# Reshaping a minibinder for Legionella RecR

The surface this binder covers on recombination protein RecR, from *Legionella pneumophila*, has two neighbouring parts: a winding stretch rich in proline, leucine and glycine, and the side of a helix. The 81-residue minibinder meets them with its first and third helices.

Target sequence: MDALSRLVEALRCLPGVGPKSAQRMVFHLLQHQRQRGLHLASCLEQAMKHISHCQQCNNYTEQTLCTLCQNPNRDSTLLCVVESPADVSAIEQSNSFQGKYFVLMGKISPLDGLGPDDIGLPKLKELIIREKIQEVILALSPSVESQTTIHFIHQLLKDETVNISQLAHGIPSGGELEFLDGNTISSALKNRAVINV

Starting binder: GNDDIQYPANPQLKAFLLQFYIDLVEVAYYQPEKYAKLDDKALFDLFKDIQDVIENQETITKRRLKDIIRRYDEIMEAANS

Predicted complex (target, then binder):
Amino acid sequence: MDALSRLVEALRCLPGVGPKSAQRMVFHLLQHQRQRGLHLASCLEQAMKHISHCQQCNNYTEQTLCTLCQNPNRDSTLLCVVESPADVSAIEQSNSFQGKYFVLMGKISPLDGLGPDDIGLPKLKELIIREKIQEVILALSPSVESQTTIHFIHQLLKDETVNISQLAHGIPSGGELEFLDGNTISSALKNRAVINV
Amino acid sequence: GNDDIQYPANPQLKAFLLQFYIDLVEVAYYQPEKYAKLDDKALFDLFKDIQDVIENQETITKRRLKDIIRRYDEIMEAANS
Repeated sequence: MDALSRLVEALRCLPGVGPKSAQRMVFHLLQHQRQRGLHLASCLEQAMKHISHCQQCNNYTEQTLCTLCQNPNRDSTLLCVVESPADVSAIEQSNSFQGKYFVLMGKISPLDGLGPDDIGLPKLKELIIREKIQEVILALSPSVESQTTIHFIHQLLKDETVNISQLAHGIPSGGELEFLDGNTISSALKNRAVINV
Repeated sequence: GNDDIQYPANPQLKAFLLQFYIDLVEVAYYQPEKYAKLDDKALFDLFKDIQDVIENQETITKRRLKDIIRRYDEIMEAANS
């Protein structure tokens, strides 16, 4: 019972796995999948011990540099900045990109206590300068946190001779105000401008 | 009263609120002397409210918009005191 309880508790480390789900998984393994359970344990141990971050792009790898960063046929002046490893995989599957990546592994999130230094923006700037990157493609989500991150990347790089572009993800087009109480919006903008000036 | 009137959360309004969010991040993470003057709960609640309007709302009441603007102005006034 202690081993069973410890395994159930351990599986709860996974996102979306509650106590009932963890217990069902453990009973399934014990009743039907013991050999695969042993294989799973081995794979988990090996992955946790040997997978780290690529020293250049921050993606997951067992090596010092990932396979993409080691590839001399890739354009070292073209950098695609993404939030996660899944984004790298998605872009690679398109076969449309021959540059290199930087994986933020997150975004600026005041609610989570993650500021610009917590997502490696200085490390991104150092990479851009060191590798003489000519174009940075920002492939980030449309969320408030990601749009905030984009703003600070632009500020970080404002004095560098690098072209910054963004992939379209259904970016809102500028629209006319079609129907609003103009006095409320106008007064808020006027009062804000006066106070801030 | 008319504070229950609903406005569309269109791209121009969302861009306006995003600028508030960015200004608050600037104070919180790049201006520690100003941040030290702020109420952390008020700041956290404002981040949360702005993010909710931008990401989750198709409309916003006049009352809610005025409340967000007032709270932003109070925080920025405190930061600059």

Every structure here is a model, and every effect on binding is a prediction from those models, not a measurement.

The winding stretch runs from Ile108 to about Pro116, and the helix from Val144 to Gln155. Residues numbered above 100 are always the target's, and lower numbers are the binder's. Each mutant is built on, and compared with, the best design so far: the incumbent.

## 1. What do I22H and F47R do?

Ile22, in the binder's first helix, rests against Thr148, His151 and Phe152. Phe47, in the third, touches Pro110.

The mutant ranks far below the starting design, and the model cannot place it reliably. Both mutations put polar groups into hydrophobic contacts, which may be costly, though either could be responsible.

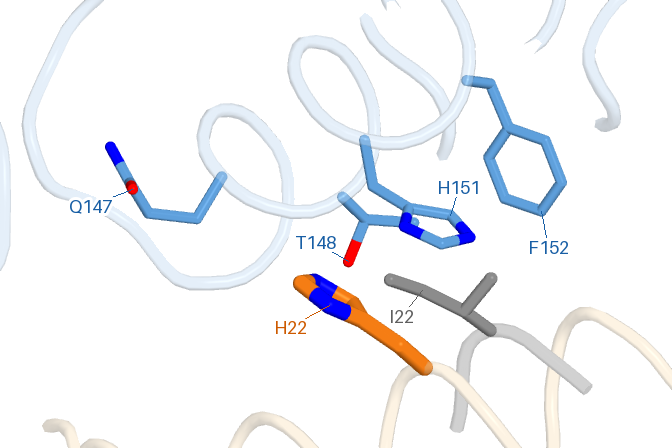
I22H beside Gln147, Thr148, His151 and Phe152, with the old side chain gray, the new one orange and target residues blue. Here and below, any dashes link polar atoms that lie close in one sampled model; the discussion ignores those that don't recur across predictions.

## 2. How about Y7D, Y21K, E26Q and Y29A?

Tyr21 lies against Pro110, Val144 and Thr148, Glu26 against Phe152, and Tyr29 along Leu114, Gly115 and Pro116. Tyr7 has no lasting contact with RecR.

This combination is predicted to weaken binding greatly, and no dependable binding arrangement emerges. Losing two interface rings at once is a plausible cause.

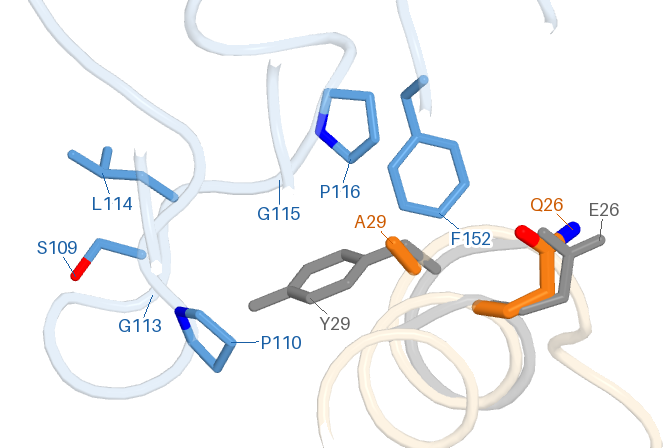
Y29A and E26Q, overlaid on the earlier pose, near Pro110, Leu114, Gly115, Pro116 and Phe152.

## 3. What happens with Y21F and Y72K?

Y21F removes the hydroxyl from the ring bridging Pro110, Val144 and Thr148. Tyr72, in the fourth helix, is off the interface.

The mutant scores below the incumbent. Phe21 keeps the same neighbours, although the binder sits differently. The contacts don't explain the drop, which could come from either mutation.

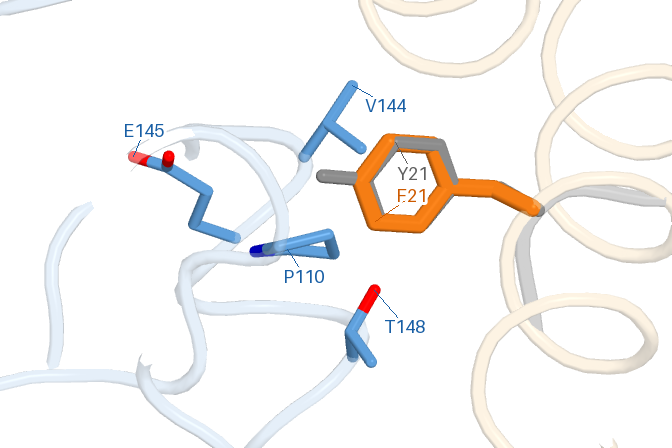
Y21F among Pro110, Val144, Glu145 and Thr148.

## 4. Where do I5E and Y29F lead?

Ile5 sits in a loop with no regular target partner. Tyr29, in the first helix, covers Leu114, Gly115 and Pro116.

The pair ranks higher and becomes the incumbent. Phe29 keeps those contacts and adds Pro110 and Gly113, while Tyr30 gains a hydrogen bond to Asp117. Glycines leave the backbone exposed, and a ring with no hydroxyl to accommodate may settle against it more closely. I5E could also contribute.

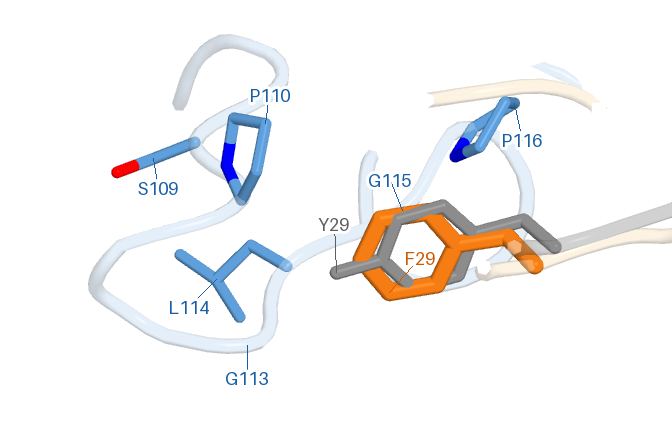
Y29F beside Pro110, Gly113, Leu114, Gly115 and Pro116.

## 5. What comes of F29Y, F44I, F47L and E55Q?

Phe29 spans Pro110 and Gly113 through Pro116. In the third helix, Phe44 touches Leu111 and Phe47 touches Pro110. Glu55 meets Ser143 and hydrogen-bonds to the backbone of Val144, close to the similarly charged Glu145.

The mutant scores far below the incumbent. Tyr29 gives up Gly113, and Tyr30's bond to Asp117 disappears. Ile44 and Leu47 keep their partners, and Gln55 keeps the backbone bond but leaves Ser143. Any relief from removing the negative charge seems outweighed, perhaps by looser packing.

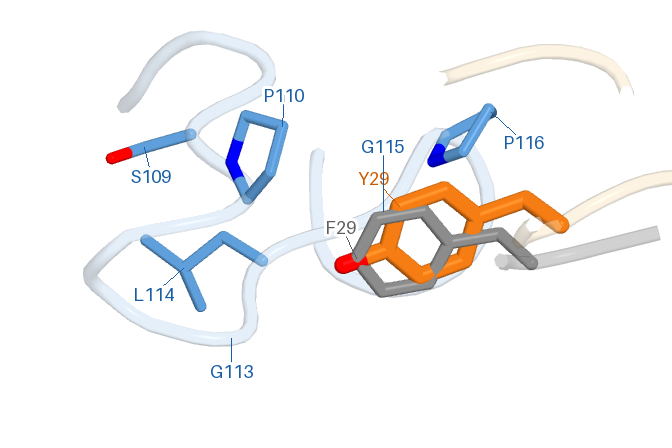
F29Y against Pro110 and the Gly113 to Pro116 stretch.

## 6. How do Y21V, F29L, F44N and Q51L fare?

Tyr21 and Phe29 flank Pro110, and Phe44 leans on Leu111. Gln51 touches Val144 and hydrogen-bonds to Glu145.

Predicted binding weakens sharply, leaving no trustworthy model of the complex. Three rings give way to smaller side chains and a hydrogen-bonding group goes, so the loss is probably shared.

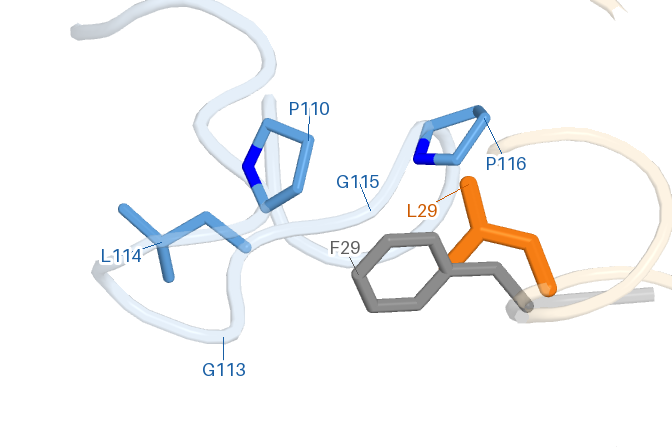
F29L, overlaid on the earlier pose, near Pro110, Gly113, Leu114, Gly115 and Pro116.

## 7. What about I22L, F44W, K48E and I54F?

Ile22 contacts Thr148 and His151. Phe44 and Lys48 share Leu111, and Ile54 touches Val144.

This mutant ranks lower. Leu22 and Glu48 keep the old partners, Trp44 trades Leu111 for Pro110, and Phe54 extends to Ser143 and Qln147's neighbourhood, touching both. Extra reach is evidently no guarantee, and the bulkier rings may fit less comfortably.

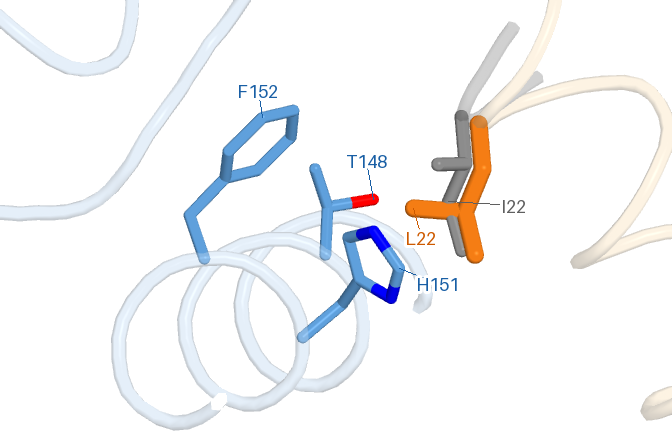
I22L beside Thr148, His151 and Phe152.

## 8. What does F44M do alone?

Phe44's ring rests on the branched side chain of Leu111.

The mutation is predicted to strengthen binding, and it is carried forward. Met44 touches the same leucine, so no new partner explains the gain. Its flexible, unbranched chain may simply fit around Leu111 better than a rigid ring.

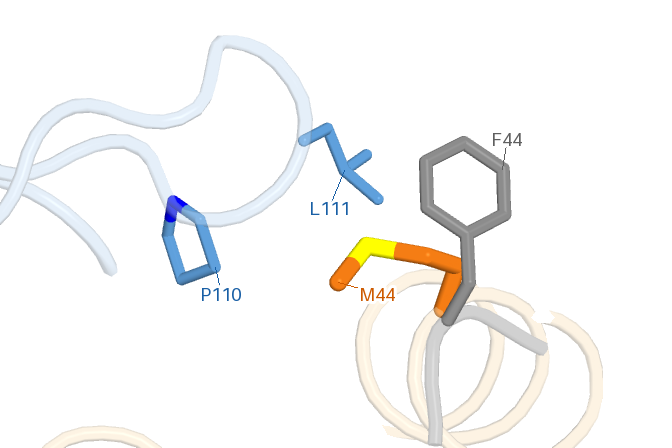
F44M next to Pro110 and Leu111.

## 9. What follows from L18V, I22T, F29L and E55G?

Leu18 touches Gln147, and Ile22 touches Thr148 and His151. Phe29 covers the glycine-rich loop, while Glu55 bonds to Val144's backbone.

The mutant falls far below the incumbent, with its position on RecR uncertain. Every replacement is smaller, which likely thins the interface, and glycine may also loosen the third helix.

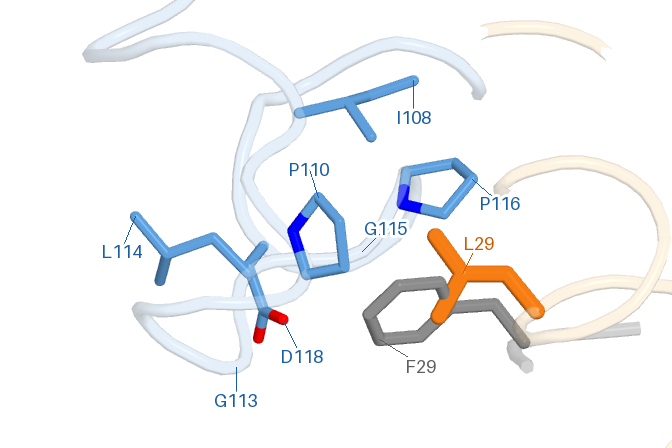
F29L near Ile108, Pro110 and the Gly113 to Pro116 stretch.

## 10. How does RecR take V25R, F29E, Y30W and E55V?

Val25 sits among Ile108, Pro116 and Phe152, with Phe29 on the adjacent loop. Tyr30 touches Pro116 and Phe152 and bonds to Asp117. Glu55 bonds to Val144's backbone.

The mutant ranks much lower, and the model settles on no convincing complex. Charges at 25 and 29 would face mostly nonpolar surface, a likely penalty, and valine cannot supply Glu55's side-chain hydrogen bond.

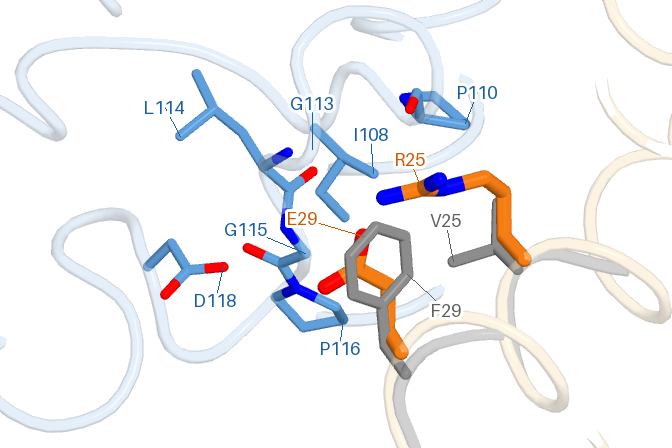
V25R and F29E, overlaid on the earlier pose, near Ile108, Pro110, Leu114 and Pro116.

## 11. What does F29K do alone?

Phe29 lies across Pro110, Gly113, Leu114, Gly115 and Pro116.

Lysine here is predicted to weaken binding substantially. It hydrogen-bonds to Gly113's backbone and still touches Gly115 and Pro116, but loses Pro110 and Leu114. Nearby, Val25 loses Pro116 and Tyr30 loses Asp117. A new hydrogen bond apparently cannot replace the ring's broad nonpolar face.

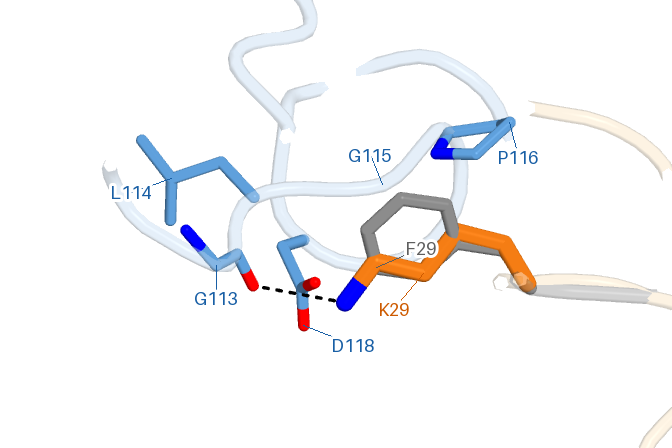
F29K near Gly113, Leu114, Gly115 and Pro116, with the old binder overlaid on the new pose.

## 12. What is the effect of V25A, A28K, Y30L and K48A?

Val25 touches Ile108, Pro116 and Phe152, and Tyr30 touches Pro116, Asp117 and Phe152. Lys48 meets Leu111, while Ala28 has no consistent partner.

The mutant scores above the incumbent and replaces it. Ala25 and Leu30 keep only Phe152, Ala48 keeps Leu111, and Lys28 reaches Pro110. The binder moves, letting Phe29 add Ile108 and Glu26 hydrogen-bond to His151. Gln51 loses its bond to Glu145, but Glu55 no longer sits near that like charge. Smaller side chains may allow a better seating, though no single mutation can be credited.

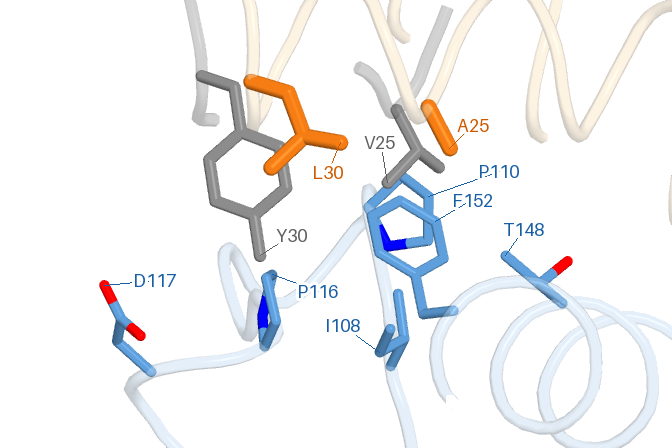
V25A and Y30L near Ile108, Pro116, Asp117 and Phe152.

## 13. Where do L18Y, A25G, F29M and F47Y land?

Leu18 now touches Val144 and Gln147, and Ala25 touches Phe152. Phe29 spans Ile108, Pro110 and the glycine-rich loop. Phe47 covers Pro110 and Leu111.

They land far below the incumbent, without a reliable placement on RecR. Losing the ring at 29 is one suspect, and a helix-loosening glycine at 25 is another.

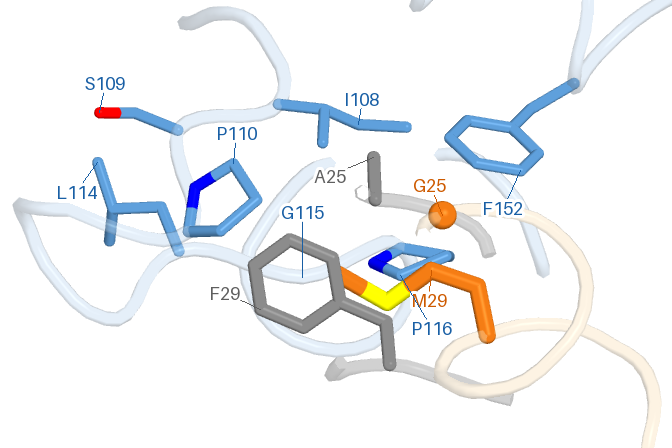
F29M and A25G near Ile108, Pro110, Leu114, Pro116 and Phe152.

## 14. What does Q57S do?

Gln57 lies in a loop after the third helix and has no persistent contact with RecR.

The mutant ranks about level with the incumbent, which stays. Ser57 finds no partner either, which probably explains the indifference.

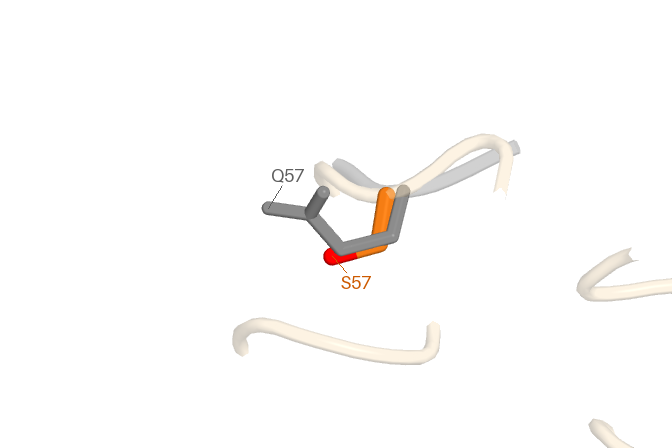
Q57S, with no target residue close enough to draw.

## 15. How do A25W, K28M, F29N and L30K turn out?

Ala25 and Leu30 both touch Phe152, Lys28 touches Pro110, and Phe29 stretches from Ile108 to Pro116.

A large loss of binding is predicted, and the docking becomes uncertain. Tryptophan may crowd a site that accommodates alanine or valine, while Asn29 and Lys30 bring polar groups to nonpolar contacts.

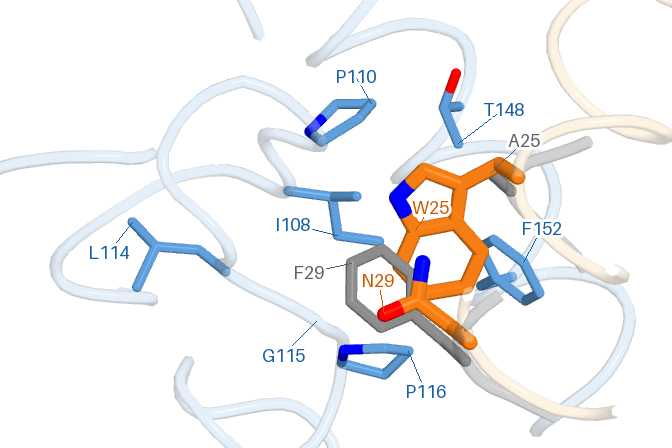
A25W and F29N near Ile108, Pro110, Pro116, Thr148 and Phe152.

## The best design

Mutant 12 is the best overall, carrying I5E, V25A, A28K, Y29F, Y30L, F44M and K48A. It ranks far above the start, and its interface is modelled with confidence.

Final binder: GNDDEQYPANPQLKAFLLQFYIDLAEVKFLQPEKYAKLDDKALMDLFADIQDVIENQETITKRRLKDIIRRYDEIMEAANS

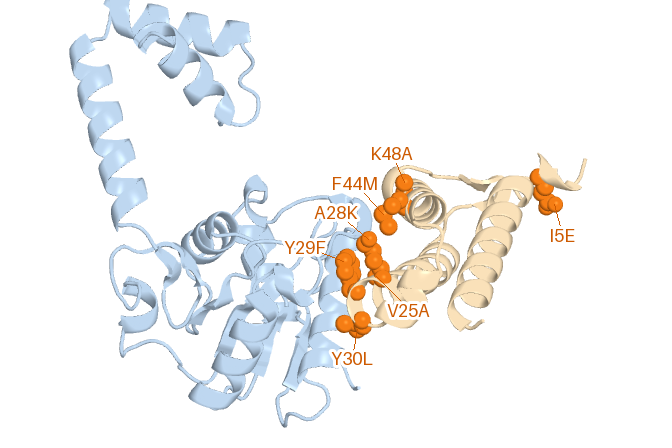
The final complex, with RecR pale blue, the binder pale orange and side chains that differ from the start as orange spheres.

## What this target wants

The predictions favor a mostly nonpolar face. The best-supported choice is phenylalanine at binder position 29, covering Ile108, Pro110 and Gly113 through Pro116. Every mutant that replaces it ranks far lower, although only lysine is tried alone. Against Leu111, methionine at 44 scores above phenylalanine.

The best model also keeps rings at 21 and 47 against Pro110, and aliphatic side chains at 18, 22 and 54 along the target's helix. Ala25 and Leu30 meet Phe152, Lys28 meets Pro110 and Ala48 meets Leu111, four choices supported only as a group. Glu26 and Glu55 supply hydrogen bonds to His151 and the backbone of Val144.

The predictions argue against a lysine at 29 and, less directly, against other polar groups in the nonpolar contacts, bulky residues at 25, glycines in the binding helices, and stripping several rings at once.